The target is RNA 2',3'-cyclic phosphodiesterase from a Nitrospirota bacterium.

Target sequence: MRCFIAMELPQAVRNRLRVLIERMKPLCSSVKWVGAENLHLTLKFLGEVRDESLPEVEKAVTEATASHPAIQLQALGLGVFPNPNWPKVVWAGLVEPEGGNKLQALQKGMEEALEPLGFNPEKRKFTPHLTIGRINARRGKPLPLERLMREVQARKMEDFGSFKAREIVLFKSDLKPSGAVHTVLSKNPLS

Starting minibinder: MLSKEELKELMLQKAKESGAKNGDEFIDEEFSYLMEALKDYSEQVQRDVLEAVEDYFEELGKQ

Predicted starting complex, target first:
């Protein structure tokens, strides 16, 4: 089964992002917007996990999660990947408003816990973000991205709410005709 | 989901079927630029961006 490790958002943050997405929809028809109930922070993509390996994966996630504290977070600002000249993903930022590296430490701890199980560690910089839309456009074709990109730029520092993250979720992902469907495999409290 | 190589091959096939001039060249340039722009991003970000590319070619294939 295809699995990933993520953090969910509280309803208040989801609602603020839902309102934003509804405001942005008319600016560009080429964007496939993420439903507010599917908004999340991905910590690690696991890919295909064999059913017989799932108990070991769940145990590793639970133990890694339990050794890290609850984390104060803020959904802050809009941006794009890979860059503003060729945007493919629209995201909301995620930061620790009081400073610190608790989120980075949690992500690193997760990588280390899963490596012995055969999941290669990510060596590149972890970039916390909330994907809110994906732009279906090719480079070089005229497309009205200017209104969308002005809105993204105007909201580089917009606050979408603060919350305390208290658990990490192991998800199963299934691709269906209606889009990806996520099923909770385990919920793992932070300390 | 399709691998990066499978997705590139699908893009080339769709460009040929559409009769686009320089379709091969456009697709090679698109992937080269994208891969360079993503090289320092994590796999999680790379996968997120590639999902947008896959959605684009699925929509193109319906036309």
């Amino acid at each position: 089964m295809r699995c990933f490790i993520a953090m969910e958002l509280p309803q208040a943050v989801r609602n603020r992002l839902r309102v934003l997405i509804e405001r942005m929809k008319p600016l560009c028809s080429s964007v496939k917007w993420v439903g507010a109930e599917n908004l999340h922070l991905t910590l690690k993509f696991l890919g295909e996990v064999r059913d017989e390996s799932l108990p070991e994966v769940e145990k590793a996630v639970t133990e890694a999660t339990a050794s890290h504290p609850a984390i104060q977070l803020q959904a802050l600002g809009l941006g794009v990947f890979p860059n503003p000249n060729w945007p493919k993903v629209v995201w909301a930022g995620l930061v620790e408003p009081e400073g610190g590296n608790k989120l980075q430490a949690l992500q690193k701890g997760m990588e280390e816990a899963l490596e012995p199980l055969g999941f290669n560690p990510e060596k590149r910089k972890f970039t916390p973000h909330l994907t809110i839309g994906r732009i279906n456009a090719r480079r070089g074709k005229p497309l009205p991205l200017e209104r969308l990109m002005r809105e993204v730029q105007a909201r580089k520092m917009e606050d979408f709410g603060s919350f305390k993250a208290r658990e990490i979720v192991l998800f199963k992902s299934d691709l269906k005709p209606s889009g990806a469907v996520h099923t909770v495999l385990s919920k793992n409290p932070l300390s | 989901m399709l691998s990066k190589e499978e997705l590139k091959e699908l893009m080339l096939q769709k460009a040929k079927e559409s009769g686009a001039k320089n379709g091969d060249e456009f697709i090679d340039e698109e992937f080269s630029y994208l891969m360079e722009a993503l090289k320092d991003y994590s796999e999680q970000v790379q996968r997120d961006v590639l999902e947008a590319v896959e959605d684009y070619f699925e929509e193109l294939g319906k036309q």

All structures and binding effects described here are computed, not measured.

## Round 1: E30->L and E51->G

In the binder's second helix, E30 lies against target W86 and R139, forms a salt bridge with K88 and hydrogen bonds to the R139 backbone. In the third helix, E51 pairs with target R134. Replacing both is predicted to be advantageous, and the variant becomes the baseline.

L30 touches only W86, G51 has no lasting contact, and binder V53 now meets target K88. Leucine against an indole ring may be worth more than exposed ion pairs, although this round cannot separate the two edits.

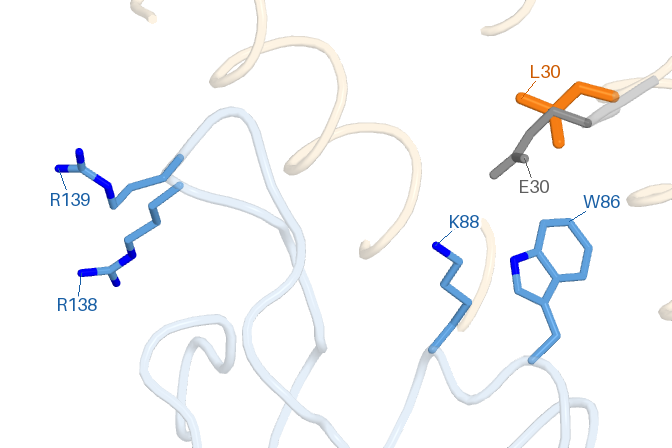
E30->L beside target W86, K88, R138 and R139, with the old side chain gray, the new one orange and target residues blue. The close-ups each come from a single predicted structure, whose polar contacts are dashed; the text counts only contacts that most of the models share.

## Round 2: Q63->K

The binder's last residue, Q63, rests against target R139. Lysine here is predicted to be tolerated, with essentially no change, and the baseline stays. K63 only grazes target R138, suggesting that this chain end contributes little.

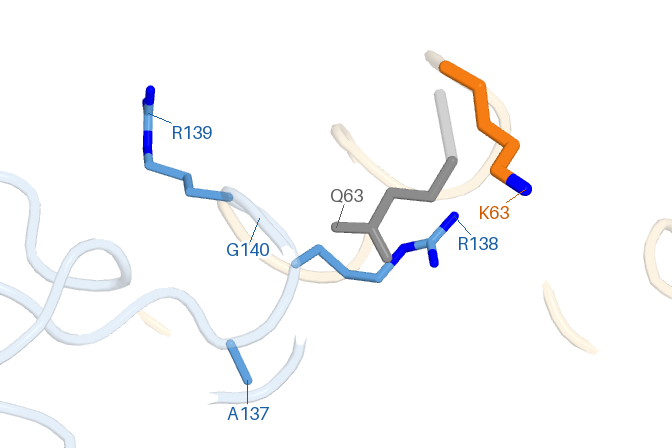
Q63->K near target A137, R138, R139 and G140.

## Round 3: S42->T and Y56->V

Binder S42, in the loop before the third helix, touches target E122, while Y56, within that helix, lies on target N136 and A137. The variant scores far below the baseline and is dropped.

No reliable bound arrangement emerges. Both new residues branch at the beta carbon, which could strain the loop or weaken the helix, but either edit could be responsible.

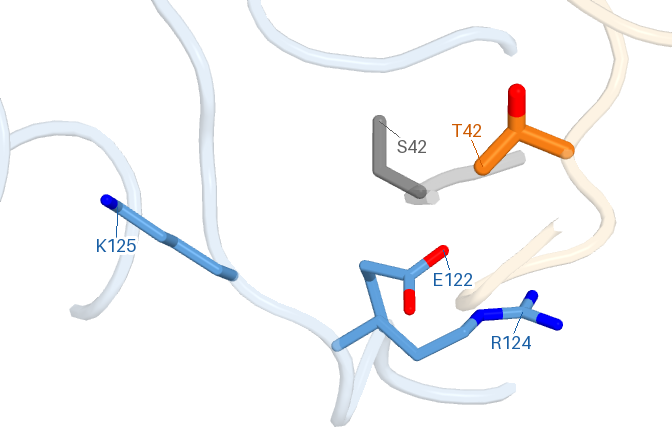
S42->T, overlaid on the baseline pose, near target E122, R124 and K125.

## Round 4: L30->E

Binder L30 sits on target W86, and this edit restores the original glutamate while leaving G51 in place. Computed binding goes down, so leucine stays.

E30 regains its salt bridge with target K88 but does not pack on W86, and binder V49 and V53 lose their hold on target P82 and K88, respectively. With position 30 isolated, the likely lesson is that nonpolar contact serves better here than charge pairing.

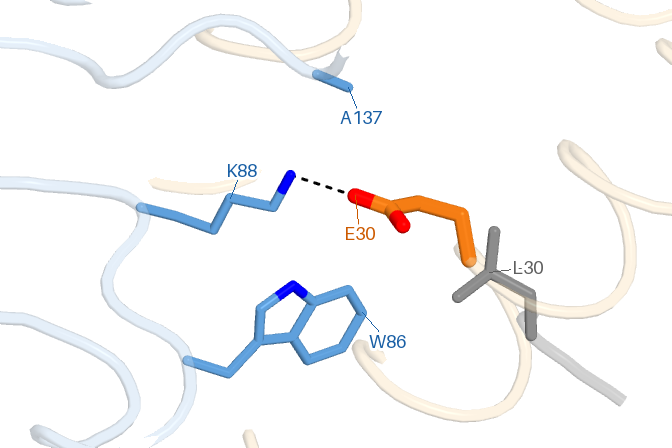
L30->E with target W86, K88 and A137.

## Round 5: D48->H

From the third helix, binder D48 reaches the target's strands, touching V89, hydrogen bonding to H129 and T131, and pairing with R134. Histidine is predicted to be severely damaging and is not kept.

The model cannot place this variant with confidence. A rigid, bulkier ring probably fails to fit the hydrogen-bond geometry of this polar site.

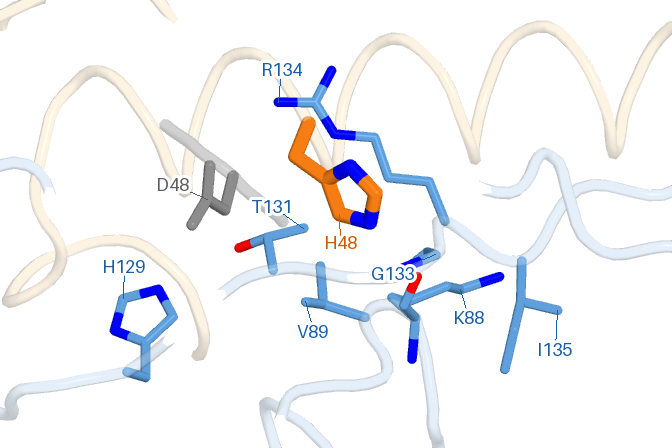
D48->H, overlaid on the baseline pose, among target K88, V89, H129, T131 and R134.

## Round 6: Y41->M

Binder loop residue Y41 covers target F81 and P82, hydrogen bonds to the P82 backbone and uses its own backbone to bond with R124. The methionine variant ranks higher and becomes the baseline.

M41 keeps the packing on F81 and P82 without those hydrogen bonds. Binder Y56, E59 and L60 gain contacts with target P142, A137 and K141, respectively, while D48 loses its bond to target H129. A flexible nonpolar chain may fit this patch while letting the far end of the helix settle closer.

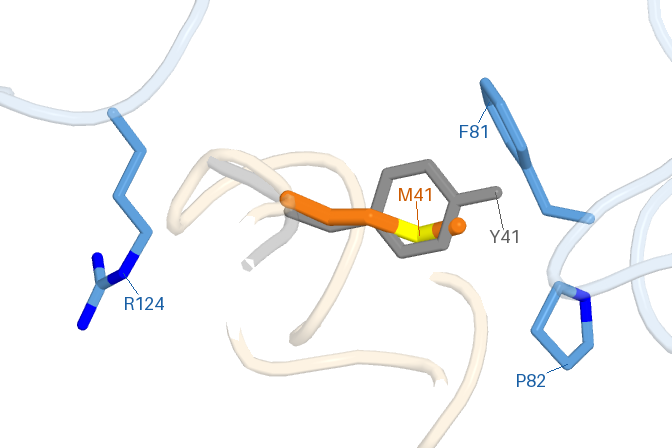
Y41->M with target F81, P82 and R124.

## Round 7: E59->Y

Late in the third helix, binder E59 touches target N136 and A137. Tyrosine is computed to be strongly unfavorable, and the baseline stands.

Y59 spreads over target A137, R138 and R139 and bonds to the R139 backbone, but binder Y56 and L60 lose target P142 and K141. The ring may displace its neighbors, and removing an acid beside this basic loop may add to the cost.

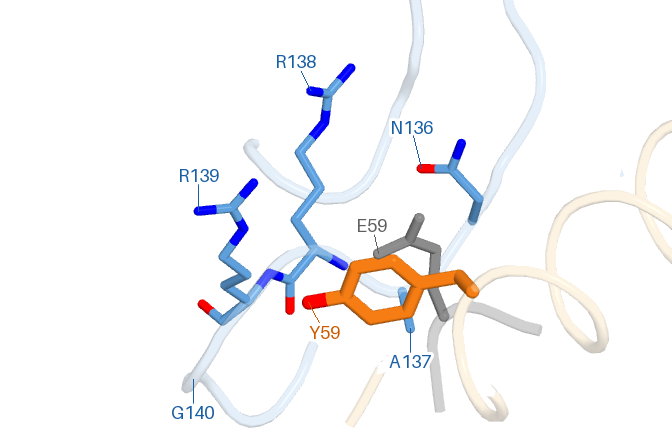
E59->Y along the target loop from N136 to G140.

## Round 8: K39->L

Binder K39, at the end of the second helix, meets the target only through a backbone hydrogen bond to R124. With leucine, computed binding goes down sharply, so lysine remains.

The variant has no dependable docked position. The contacts do not explain this, since leucine offers the same backbone groups.

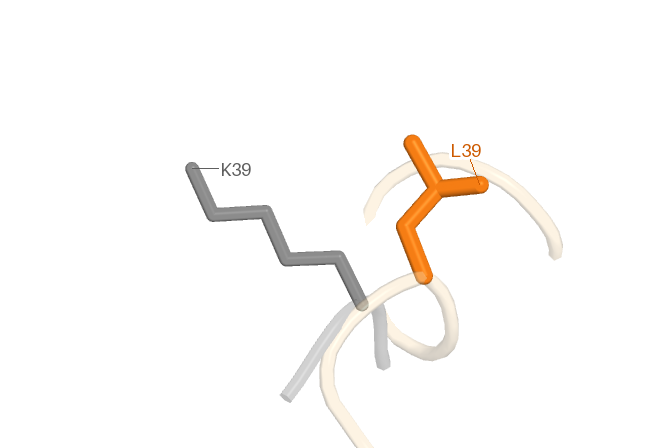
K39->L, with no target residue close enough to be drawn.

## Round 9: D55->N

In the baseline, binder D55 on the third helix only brushes target N136. Its amide counterpart ranks about level and is not adopted. N55 makes the same glancing contact, so the charge appears to matter little in this setting.

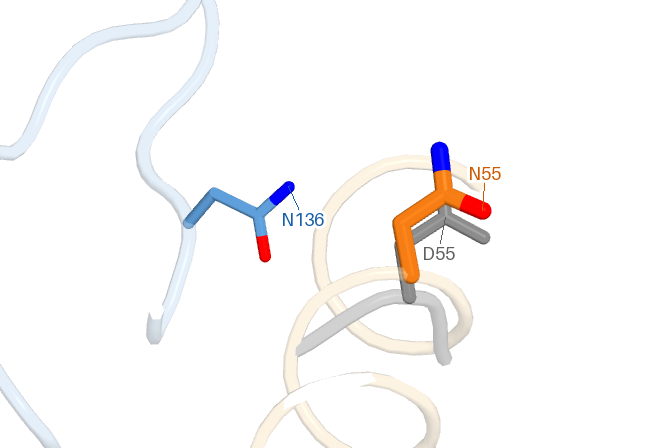
D55->N beside target N136.

## Round 10: A52->R and E59->R

Binder A52 is tucked against target K88 and R134, and E59 lies by target N136 and A137. The double arginine variant ranks far lower and is discarded.

No convincing complex is predicted. Crowding at position 52 and added positive charge facing a basic surface are both plausible causes, and their shares are unknown.

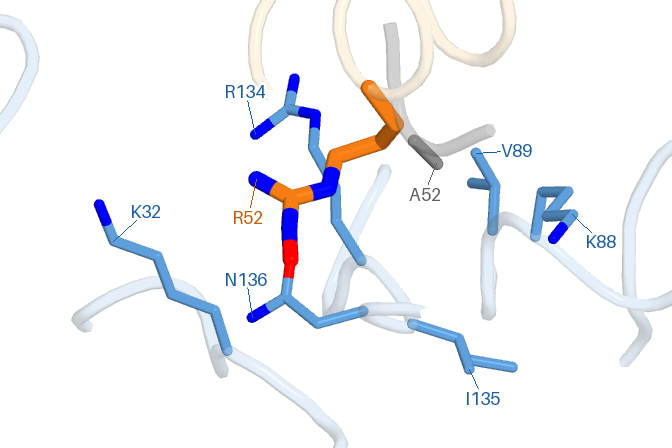
A52->R among target K32, K88, V89, R134, I135 and N136.

## Round 11: L60->F

Near the end of the third helix, binder L60 contacts target A137, K141 and P142. Phenylalanine scores well below the baseline, a large loss, and leucine is retained.

F60 finds no stable partner, and binder D48 loses contact with target V89. The flat ring apparently cannot settle into the loop surface that leucine occupies.

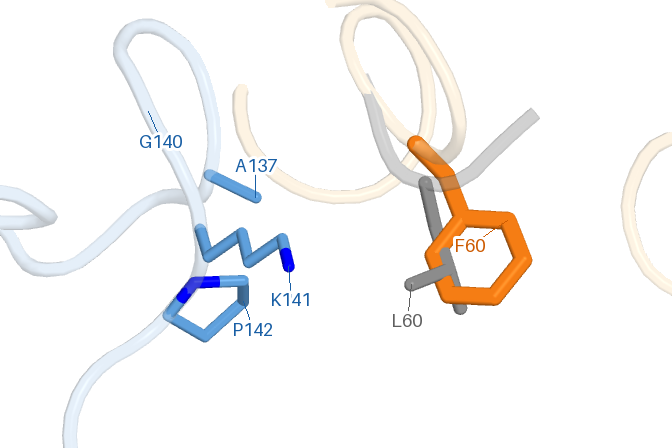
L60->F near target A137, G140, K141 and P142.

## Round 12: L34->I

Binder L34, a helical turn beyond L30, also leans on target W86. Its isomer is predicted to be highly damaging and is set aside.

I34 still touches W86, and binder V53 joins it there. However, binder M41 loses target F81, and D48 loses both V89 and its salt bridge with R134. Moving the branch closer to the backbone may shift the helices enough to disturb distant contacts.

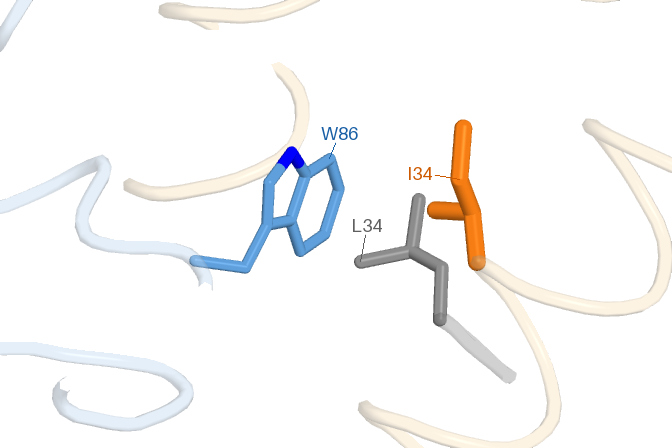
L34->I against target W86.

## Round 13: Y33->E, D48->Q and Y56->E

Binder Y33 lies on target W86 and hydrogen bonds to N83. Binder D48 touches target V89, bonds to T131 and pairs with R134, while Y56 rests on target N136, A137 and P142. Together the edits are computed to be favorable, and all three enter the baseline.

E33 keeps contact with W86 and forms a salt bridge with target R139. Q48 hydrogen bonds to target H129 and T131, and E56 pairs with target K88 while lying along N136 to R138. Binder D55 now bridges to target K32 and R134, and the G51 backbone bonds to R134. A better charge match with this basic face is a likely reason, though no single edit can take the credit.

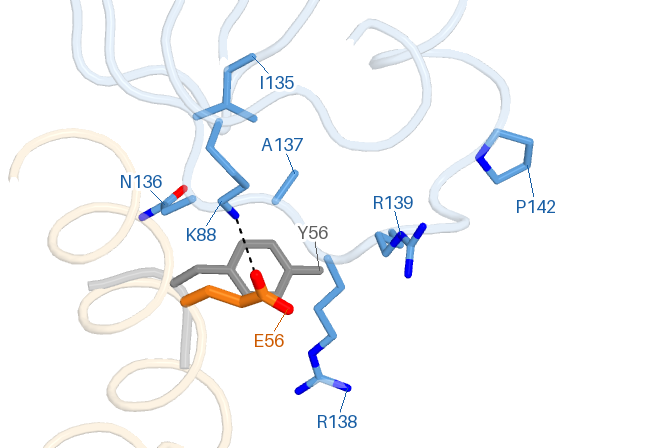
Y56->E with target K88, I135 to R139, and P142.

## Round 14: E33->Y

Binder E33 touches target W86 and pairs with R139, and this edit returns it to tyrosine. The variant scores far below the baseline, so glutamate stays.

Its placement on the target becomes uncertain. Earlier baselines accommodate tyrosine, so the need for glutamate, perhaps for its salt bridge, seems to depend on having Q48, E56 or both.

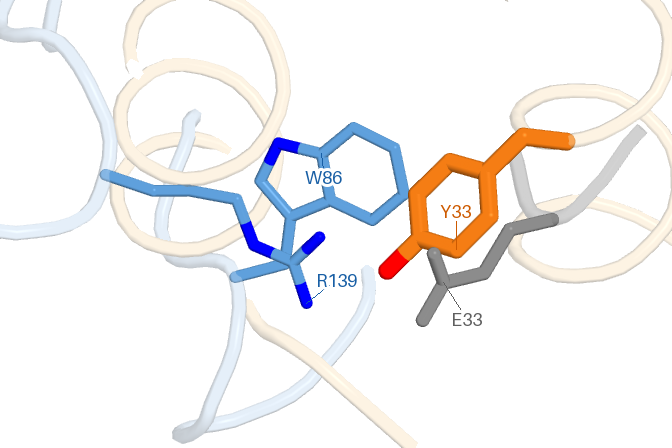
E33->Y, overlaid on the baseline pose, with target W86 and R139.

## Round 15: L34->Y, V49->Y and A52->L

Binder L34 contacts target W86, V49 sits among target F81, P82 and K88, and A52 touches K88. Enlarging all three is computed to be very unfavorable, and the baseline is unchanged.

No trustworthy binding arrangement is found. The added bulk probably overfills a close-fitting surface, but the individual effects cannot be separated.

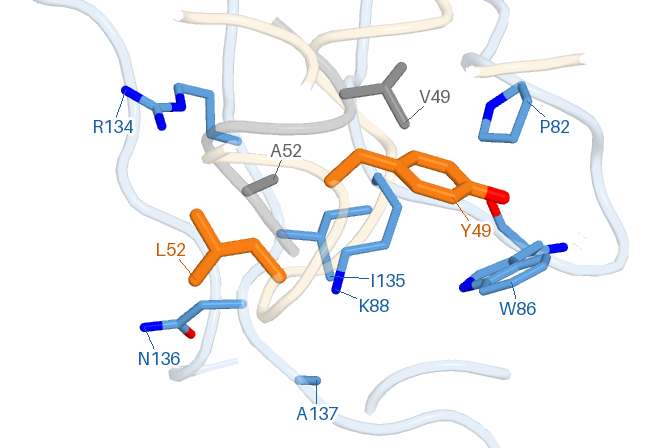
A52->L and V49->Y, overlaid on the baseline pose, near target P82, W86, K88 and R134 to A137.

## The resulting design

The best design is the baseline from round 13, carrying E30->L, Y33->E, Y41->M, D48->Q, E51->G and Y56->E. It ranks far higher than the start, and its interface is predicted with confidence.

Final minibinder: MLSKEELKELMLQKAKESGAKNGDEFIDELFSELMEALKDMSEQVQRQVLGAVEDEFEELGKQ

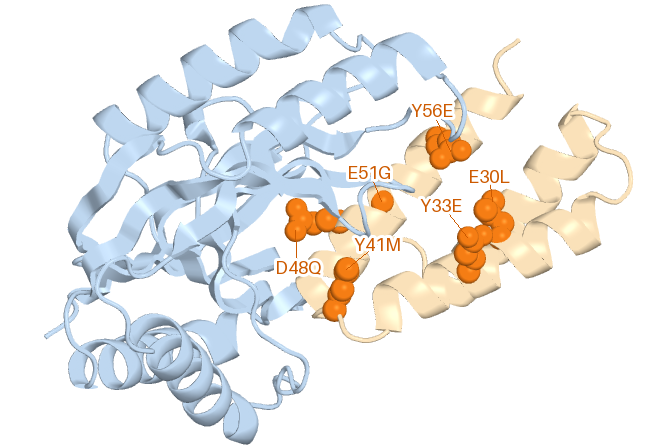
The whole final complex, with the target pale blue, the binder pale orange and side chains that differ from the start as orange spheres.

## What this target wants

The predictions favor closely fitted nonpolar side chains on the target's hydrophobic patch. Binder L30 and L34 cover target W86, while A37, M41, V45 and V49 cover the F81 and P82 surface. Binder position 48 suits a hydrogen-bonding side chain, aspartate or glutamine, facing target H129 and T131.

Nearby, the predictions favor acids facing the target's basic residues: binder E33 with R139, E43 with R124, E56 with K88, and D55 with K32 and R134. Not every ion pair helps, since leucine outranks glutamate at binder position 30.

The edits to avoid, on these predictions, are rings at binder positions 48, 59 and 60, isoleucine at 34, leucine at 39, and tyrosine at 33 once Q48 and E56 are present. Larger or positive residues around 49 and 52, and beta-branched ones at 42 and 56, also look risky, though that evidence comes only from combined edits.